# A helical minibinder against a putative glycerophosphoryl diester phosphodiesterase

The target is a putative glycerophosphoryl diester phosphodiesterase from Bacillales, possibly one domain of the full protein.

Target sequence: MNSSIDLYAHRGFSGRYPENTMIAFEEARKMQVAGIELDVQLTKDGEIVVIHDERIDRTTNGMGYVQEFSYKQLRLFDAGSWYDSRFSKQSIPTLVEVFEWMMDKKTKITVNIELKNDRIYYPKLEEKVLRLIDEFDLEDQVILSSFNYDSLAKVRSLHSYIPTGFLFEGVSEDAIGKAKSIGAHLHCDMSFALSAYGKKAKQEGLDLRVYTINEMDNFLKLQQVSVKVVMTDYPNRFSSTMFKG

Starting binder, 70 residues: MKKEEFSEEIEELIAKLRKLAKKASDPEERRRLEQAIRFLEDAAENGDDNVEIVIELLKLFLKFVEKQSK

A model of the two together, with the target as the first chain:
């Protein structure tokens, strides 16, 4: 069987550059990945910012919850030196900056936008993200994912065709029914993808998009079961798989 | 605008933060707070445009730390 797997750079090329920064996204683009994955939250003043944790402590030189800062305040912090001091000029990006970068580079990569709304409620996050996608005419280059099922149902009610991905952990029978009821695909770990439920999901027409795969041996196992997407911190480890004929 | 007034306000806010940090039981939280304080102090020294934001952030950190110390 000749299945092709699309590689997405998880939080950008995060294995060699600080996660969820513009340099991580640009270096992933240079690797010619099919897509990037990133995480979004809202600031106190409603700016859509690109950061994984609800607190800024791990990936910046600041401390506190994202939602308690304005973007002007967050912009002051260094988002790169936690990874390596040579990245001290990296800031927490906005989703606007990501979309502007896509236009400037004229890239056709897909952006998987994870809505980080499963632990903190962000009023109007779905609407704000969808409006921004519309303003940039990027509907054909995005997919929205979340662990928050109700949020994905809301996205579907607000927009008829932008793809969505239901994030979950482990081997879960319930995930197939949930995804089908809102027209979402499955964003799962390898254990689900290799299980009987992963086979069932594919037979029922659901795409499997697998996170986070950093080793070639695991990639090869997933290739045997024809998953659609692999999300990796290290696109450089899989470069031979990206240039299929 | 008087540099001395902003320096004095920044110094006062930092002193309050460091006093509260000494009461924190978590050494890692103390280390992160001191790192943030030094960064903000350097940012205020390296850019006039940053001074008001630095003051706002120091006040916000003071509010965070006071919440946690209760």
């Amino acid at each position: 069987m000749n299945s092709s797997i699309d590689l997405y750079a998880h939080r950008g090329f995060s294995g060699r550059y600080p996660e969820n920064t513009m340099i991580a996204f640009e270096e992933a683009r240079k690797m010619q990945v099919a897509g990037i994955e990133l995480d979004v939250q809202l600031t106190k003043d409603g700016e859509i910012v690109v950061i994984h944790d609800e607190r800024i402590d791990r990936t910046t030189n600041g401390m506190g919850y994202v939602q308690e800062f304005s973007y002007k305040q967050l912009r002051l912090f260094d988002a790169g030196s936690w990874y390596d001091s040579r990245f001290s000029k990296q800031s927490i990006p906005t989703l606007v900056e990501v979309f502007e970068w896509m236009m400037d580079k004229k890239t056709k990569i897909t952006v998987n936008i994870e809505l980080k709304n499963d632990r903190i409620y962000y009023p109007k996050l779905e609407e704000k993200v969808l409006r921004l996608i519309d303003e940039f005419d990027l509907e054909d280059q995005v997919i929205l994912s979340s662990f928050n099922y109700d949020s994905l149902a809301k996205v579907r009610s607000l927009h008829s065709y932008i793809p969505t991905g239901f994030l979950f952990e482990g081997v879960s029978e319930d995930a197939i029914g949930k995804a089908k009821s809102i027209g979402a695909h499955l964003h799962c770990d390898m254990s689900f993808a290799l299980s009987a439920y992963g086979k069932k999901a594919k037979q029922e027409g659901l795409d499997l998009r697998v996170y986070t795969i950093n080793e070639m041996d695991n990639f090869l196992k997933l290739q045997q079961v024809s998953v659609k997407v692999v999300m990796t911190d290290y696109p450089n480890r899989f470069s031979s798989t990206m240039f299929k004929g | 605008m008087k540099k001395e007034e902003f320096s004095e306000e920044i110094e006062e806010l930092i002193a309050k933060l460091r006093k509260l940090a000494k009461k924190a039981s978590d050494p890692e939280e103390r280390r992160r707070l001191e790192q943030a304080i030094r960064f903000l102090e350097d940012a205020a020294e390296n850019g006039d445009d940053n001074v008001e934001i630095v003051i706002e952030l120091l006040k916000l950190f003071l509010k965070f730390v006071e919440k946690q110390s209760k």

The site is mostly loops, which present charged residues (Arg55, Asp57, Arg58), the stretch from Asn61 to Tyr65, and the rings of Phe69 and Phe77. Helical segments add Glu68, Gln73 and Leu76. The binder faces this surface with its second and third helices.

All structures and outcomes here come from computed models and interface scores, not from experiment. Each round modifies the best design so far and is compared with it. Replacements are always in the binder.

## Round 1: Phe39Leu

Binder Phe39, in helix 2, rests against the target's Asn61, Leu76 and Phe77. With leucine there, the design is far inferior by the score and has no reliable predicted pose. Leucine is hydrophobic too, but probably cannot span these residues as the broad ring does.

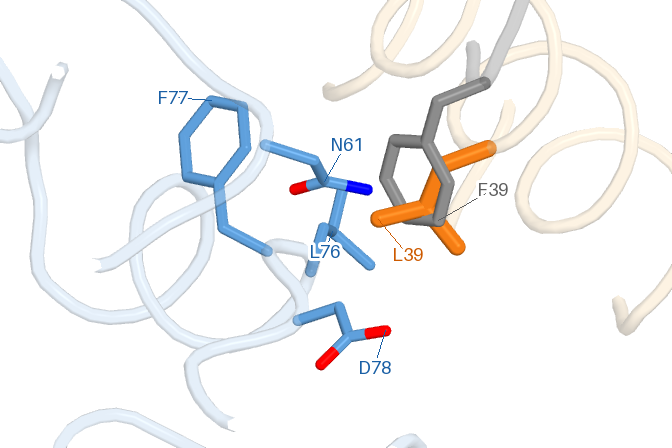
Phe39Leu beside target Asn61, Leu76 and Phe77, with the old side chain gray, the new one orange and target residues blue. Here and below, any dashes link polar atoms that lie close in one sampled model; some don't hold up in repeat predictions, and the text doesn't count them.

## Round 2: Phe39Tyr and Phe64Ile

Phe39 gains a hydroxyl, and isoleucine replaces Phe64, which lies in helix 3 against target Gly64, Glu68 and Phe69. The pair scores as far inferior, and its placement is uncertain. Either the added polar group or the lost ring could be responsible.

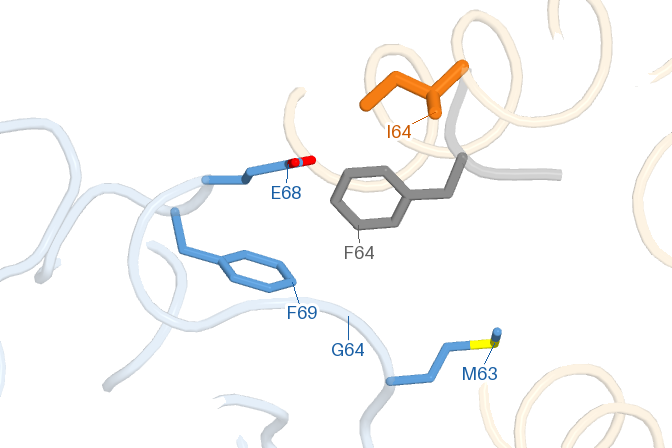
Phe64Ile, laid onto the earlier pose, near target Met63, Gly64, Glu68 and Phe69.

## Round 3: Gln35Asn, Ile53Gln and Phe61Met

Binder Gln35 grazes target Asn61, Ile53 meets Gln73, and Phe61 lies against Met63, Phe69 and Phe77. By the score, the variant is inferior. Asn35 finds no steady partner, Gln53 shifts to Lys72 and Leu76, and Met61 keeps only Met63. Lost packing on the two target rings is a plausible cause, though it is not isolated.

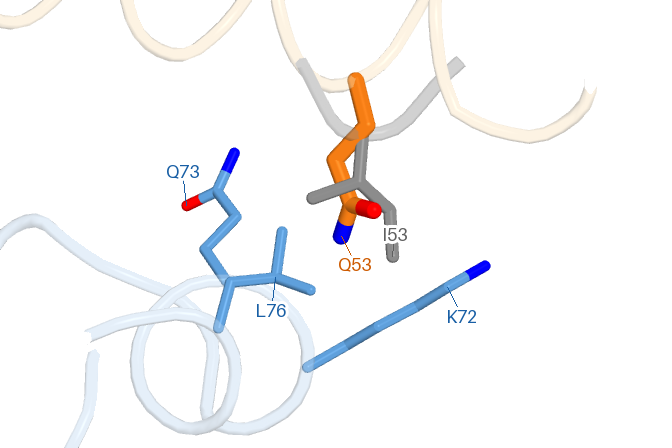
Ile53Gln with target Lys72, Gln73 and Leu76.

## Round 4: Leu33Asn and Phe39Lys

Leu33 in helix 2 touches target Met63, and is replaced along with Phe39. The result is far inferior, with no dependable pose. Polar and charged groups probably sit poorly against the nonpolar side chains that these positions cover.

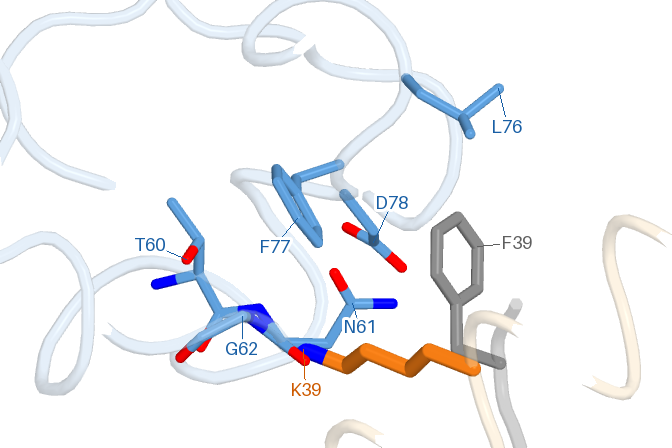
Phe39Lys, laid onto the earlier pose, near target Asn61, Leu76 and Phe77.

## Round 5: Ala36Asn and Phe39Val

Ala36 lightly touches target Asn61 and Gly62, one helical turn from Phe39. The score marks this pair as far inferior, and the binder cannot be placed with confidence. Asparagine may crowd the target loop, while valine may fall short of Leu76 and Phe77.

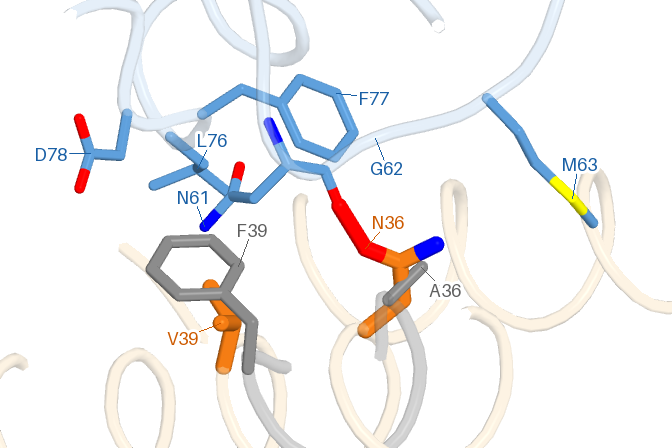
Phe39Val and Ala36Asn near target Asn61, Gly62, Leu76 and Phe77.

## Round 6: Arg30Lys, Phe39Asn and Ala43Leu

Arg30 has no steady target contact, while Phe39 and Ala43 share target Leu76. The variant is about level by the score and is not kept. Lys30 remains free, Asn39 hydrogen-bonds to the backbone of target Asn61, and Leu43 packs against Leu76. The new bond and the larger neighbor may together make up for the missing ring.

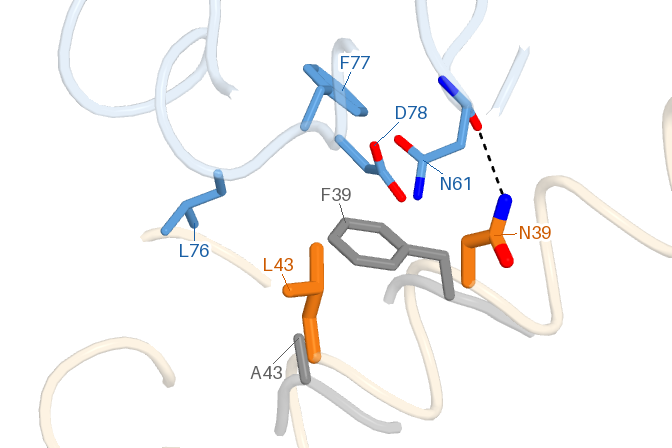
Phe39Asn and Ala43Leu with target Asn61, Leu76 and Phe77.

## Round 7: Leu57Met and Phe64Lys

Leu57, in helix 3, nestles against target Phe69, Gln73 and Phe77, while Phe64 covers Gly64, Glu68 and Phe69. Replacing both gives a far inferior score and no trustworthy pose. Two flexible chains may fit this surface less well than a branched chain and a ring.

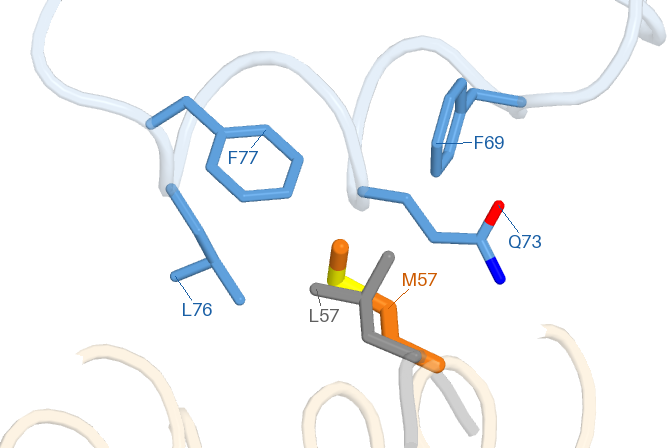
Leu57Met near target Phe69, Gln73 and Phe77.

## Round 8: Phe39Met and Glu56Ala

Phe39 is replaced together with Glu56, which hydrogen-bonds to target Gln73 from helix 3. This design is far inferior, and its pose is unresolved. Alanine cannot make that bond and methionine lacks a flat face, so either loss may matter.

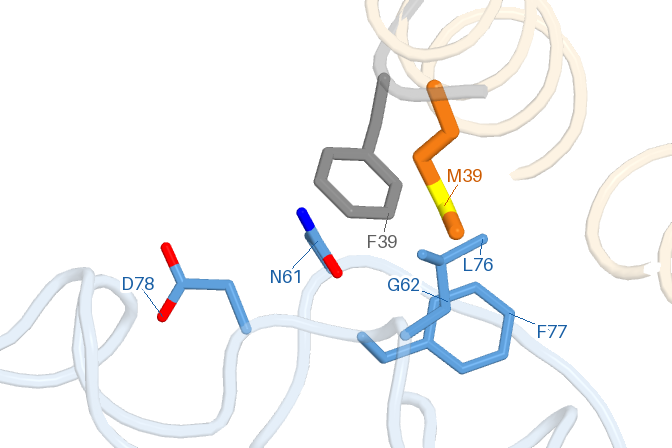
Phe39Met, laid onto the earlier pose, near target Asn61, Leu76 and Phe77.

## Round 9: Gln35Val and Ala43Met

Gln35 only brushes target Asn61, and Ala43 touches Leu76. The pair is superior by the score and becomes the best design so far. Val35 packs against Asn61 and Met43 against Leu76, which binder Ile53 now also reaches. Binder Phe64 trades Glu68 and Phe69 for Arg55 and Tyr65. Added nonpolar surface on both sides of Phe39 probably helps, but the credit cannot be divided.

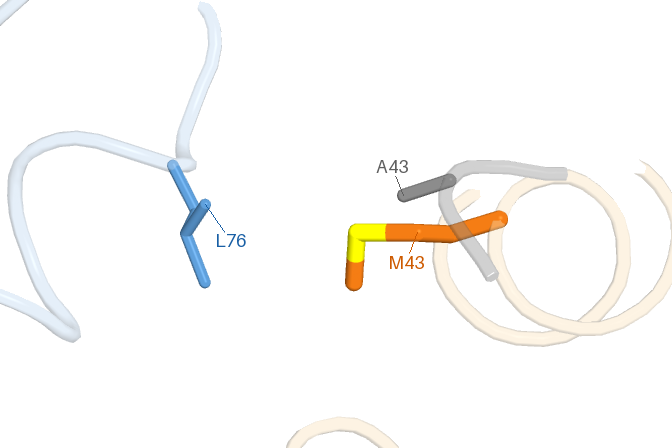
Ala43Met beside target Leu76.

## Round 10: Arg32Glu

Arg32, in helix 2, makes only marginal contact with target Asp57. Reversing its charge leaves the design far inferior, with no credible pose. Repulsion between glutamate and Asp57 is a likely reason, since charges act even without close packing.

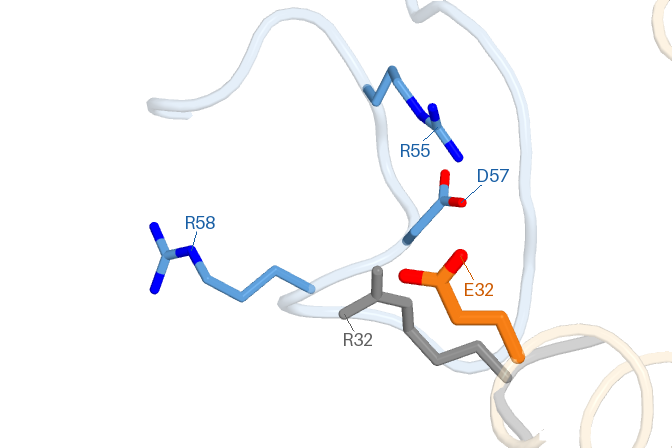
Arg32Glu, laid onto the earlier pose, near target Arg55, Asp57 and Arg58.

## Round 11: Phe39Ala and Asn50Tyr

Phe39 is cut back to alanine, and Asn50, a loop residue with no steady target contact, becomes tyrosine. The variant scores as far inferior and has no settled placement. Lost packing on target Asn61, Leu76 and Phe77 is the simplest explanation, although tyrosine may contribute.

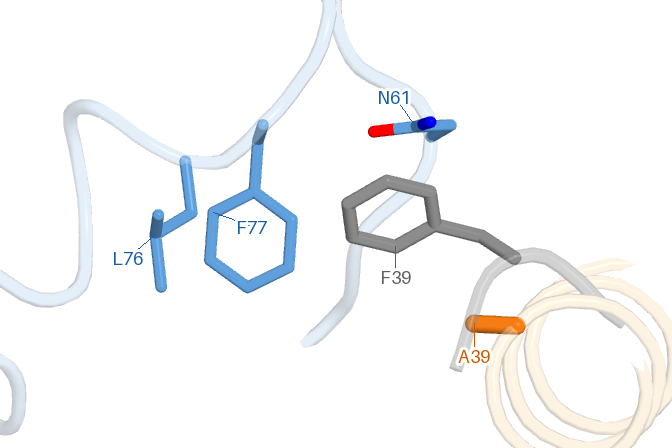
Phe39Ala, laid onto the earlier pose, near target Asn61, Leu76 and Phe77.

## Round 12: Arg32Glu and Ala36Asn

The charge reversal near target Asp57 is paired with a replacement of Ala36, which now sits against Gly62. By the score this is far inferior, and the pose is uncertain. Arg32Glu does as much alone, so little can be inferred about Asn36.

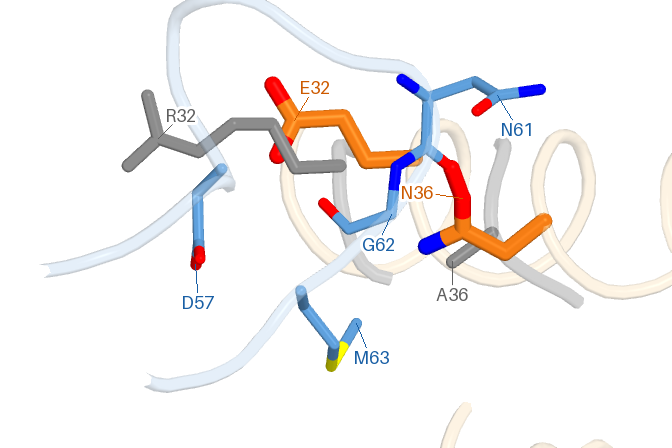
Ala36Asn and Arg32Glu near target Asp57, Asn61 and Gly62.

## Round 13: Arg32Glu, Ala36Asn and Leu57Ile

The same pair is joined by isoleucine in place of Leu57, the partner of target Phe69, Gln73 and Phe77. A far inferior score follows, again without a reliable pose. Isoleucine does not rescue the pair, and its own effect stays hidden.

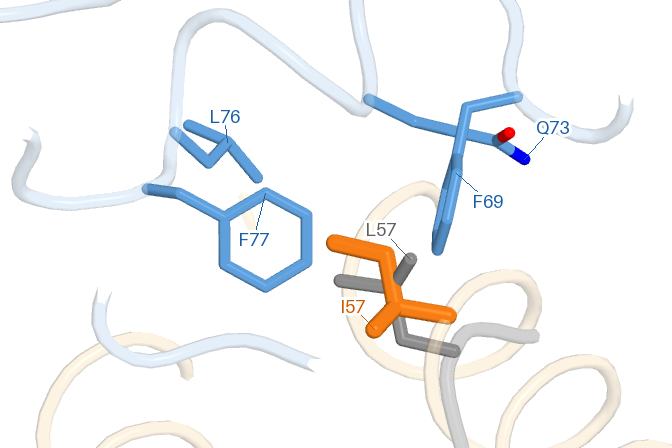
Leu57Ile near target Phe69, Gln73 and Phe77.

## Round 14: Phe39Ala and Phe64Ile

Phe39 is replaced along with Phe64, which now covers target Arg55, Met63, Gly64 and Tyr65. The design is far inferior and cannot be positioned confidently. Removing both rings probably strips packing from two separate parts of the site.

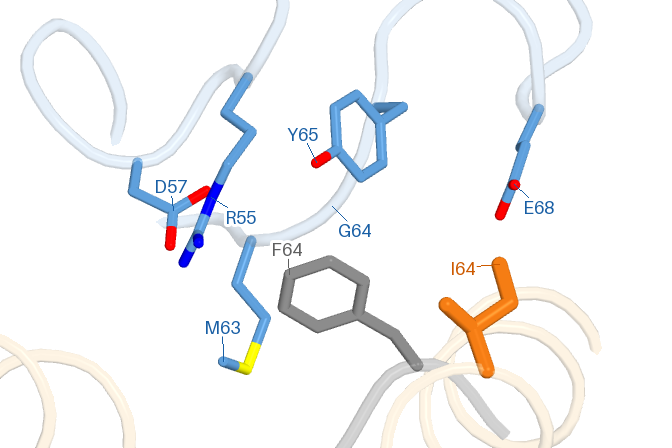
Phe64Ile, laid onto the earlier pose, near target Arg55, Met63, Gly64 and Tyr65.

## Round 15: Leu60Ile

Leu60, in helix 3, leans on target Phe69. Its isomer proves superior by the score and is carried forward. Ile60 keeps the same partner, and binder Arg32 gains packing against target Arg58. Branching nearer the backbone may subtly improve the fit, though the contacts do not show how.

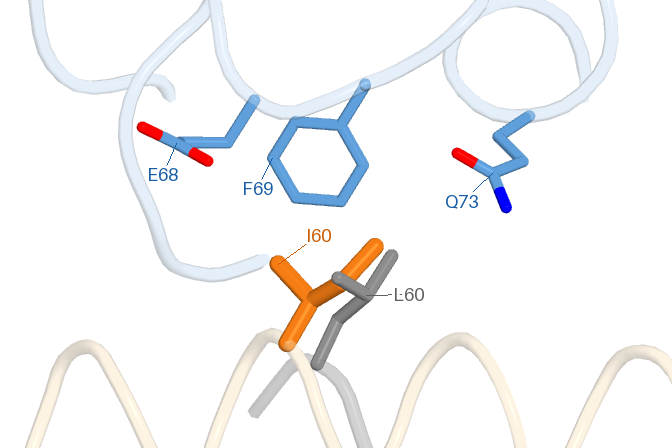
Leu60Ile with target Glu68, Phe69 and Gln73.

## Round 16: Glu29Pro, Leu33His and Phe64His

Glu29 forms a salt bridge with target Arg55 while lying near the like-charged Asp57. Leu33 touches Met63, and Phe64 spans Arg55, Met63, Gly64 and Tyr65. The three replacements give an inferior score. Pro29 loses the salt bridge, His33 stays on Met63, and His64 hydrogen-bonds to Arg55 but leaves Met63. The new bond apparently cannot offset the losses, and proline may also disturb helix 2.

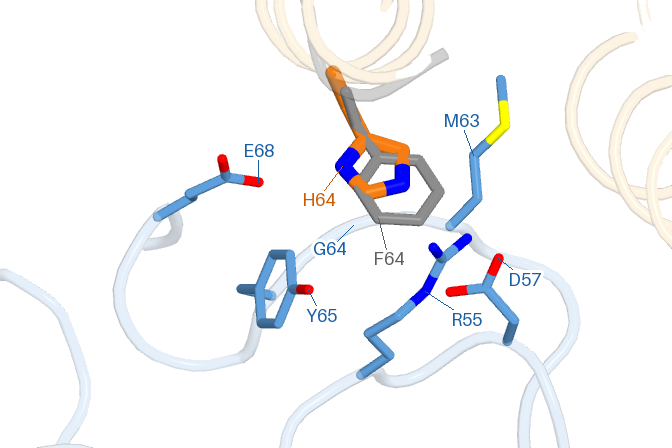
Phe64His with target Arg55, Met63, Gly64 and Tyr65.

## Round 17: Gly47Leu, Ile53Thr and Leu58Ala

Neither Gly47, in a loop, nor Leu58, in helix 3, has a steady target contact, while Ile53 packs against target Leu76. The score finds this variant superior, and all three replacements are kept. Leu47 and Ala58 remain out of contact, and Thr53 only skims Leu76. Elsewhere, binder Val65 reaches Met63 and Gln68 hydrogen-bonds to Tyr65, although Arg32 nears the like-charged Arg55. The benefit seems indirect, perhaps from a small shift in how the helices sit.

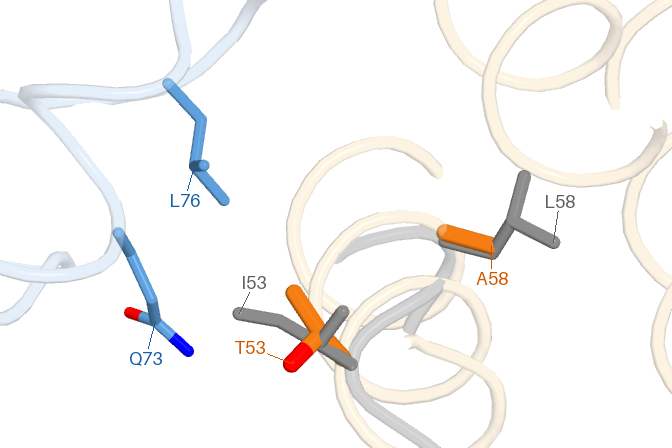
Ile53Thr and Leu58Ala with target Gln73 and Leu76.

## Round 18: Glu29Gln, Met43Trp and Phe64Lys

Glu29 pairs with target Arg55, Met43 now only grazes Leu76, and Phe64 covers Arg55, Met63, Gly64 and Tyr65. This design is far inferior by the score. Trp43 packs against Leu76, but Gln29 loses the salt bridge. Lys64 pairs with Glu68, yet gives up Met63 and Tyr65 and brings positive charge near Arg55. The losses around Arg55 probably outweigh the new contacts.

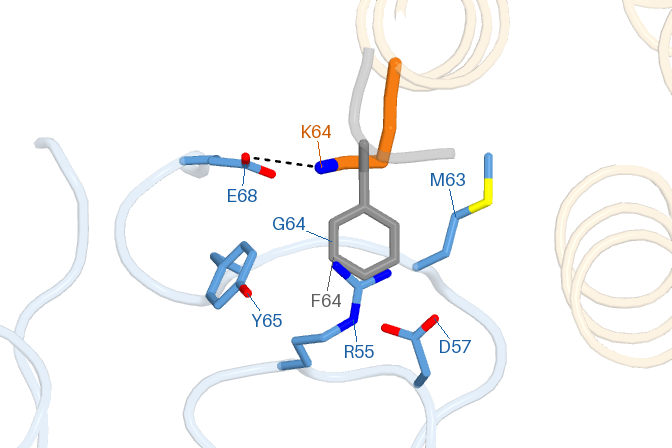
Phe64Lys with target Arg55, Met63, Gly64, Tyr65 and Glu68.

## The resulting design

The best design overall is that of round 17, carrying Gln35Val, Ala43Met, Gly47Leu, Ile53Thr, Leu58Ala and Leu60Ile. It is far superior to the start by the score, and its interface is predicted with confidence.

Final sequence: MKKEEFSEEIEELIAKLRKLAKKASDPEERRRLEVAIRFLEDMAENLDDNVETVIELAKIFLKFVEKQSK

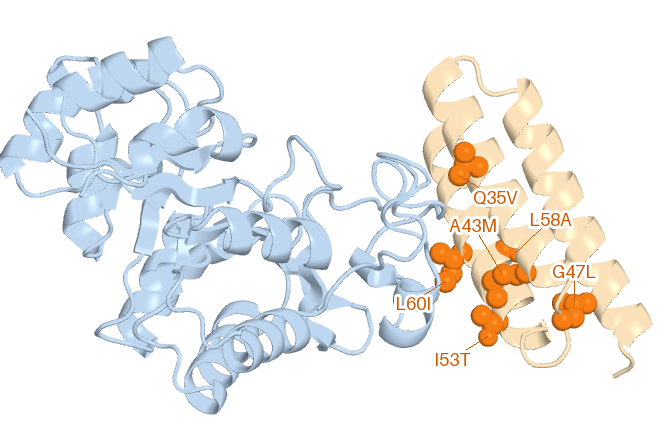
The final complex, with the target pale blue, the binder pale orange and side chains that differ from the start as orange spheres.

## What this target wants from a binder

The predictions favor a hydrophobic face built around three binder rings. Phe39 covers target Asn61, Leu76 and Phe77; Phe61 covers Gly62, Met63, Phe69 and Phe77; and Phe64 covers Arg55 and the stretch from Met63 to Tyr65. Binder Leu57 and Ile60 complete the packing on target Phe69. Along the target loop, the favored design places Leu33 and Val65 on Met63, Val35 on Asn61 and the small Ala36 on Gly62.

At the rim, the models favor complementary polar groups: binder Arg32 forms a salt bridge with target Asp57 and Glu29 with Arg55, while Glu56 and Gln68 hydrogen-bond to Gln73 and Tyr65.

The clearest things to avoid, each tested alone, are glutamate at binder position 32 and leucine at 39. Only asparagine, with a backbone hydrogen bond and accompanied by Lys30 and Leu43, draws level with Phe39. Every variant lacking Phe61 or Phe64 is also predicted to be inferior, though always with other replacements present. The predicted gains come from keeping these rings and adjusting the residues around them.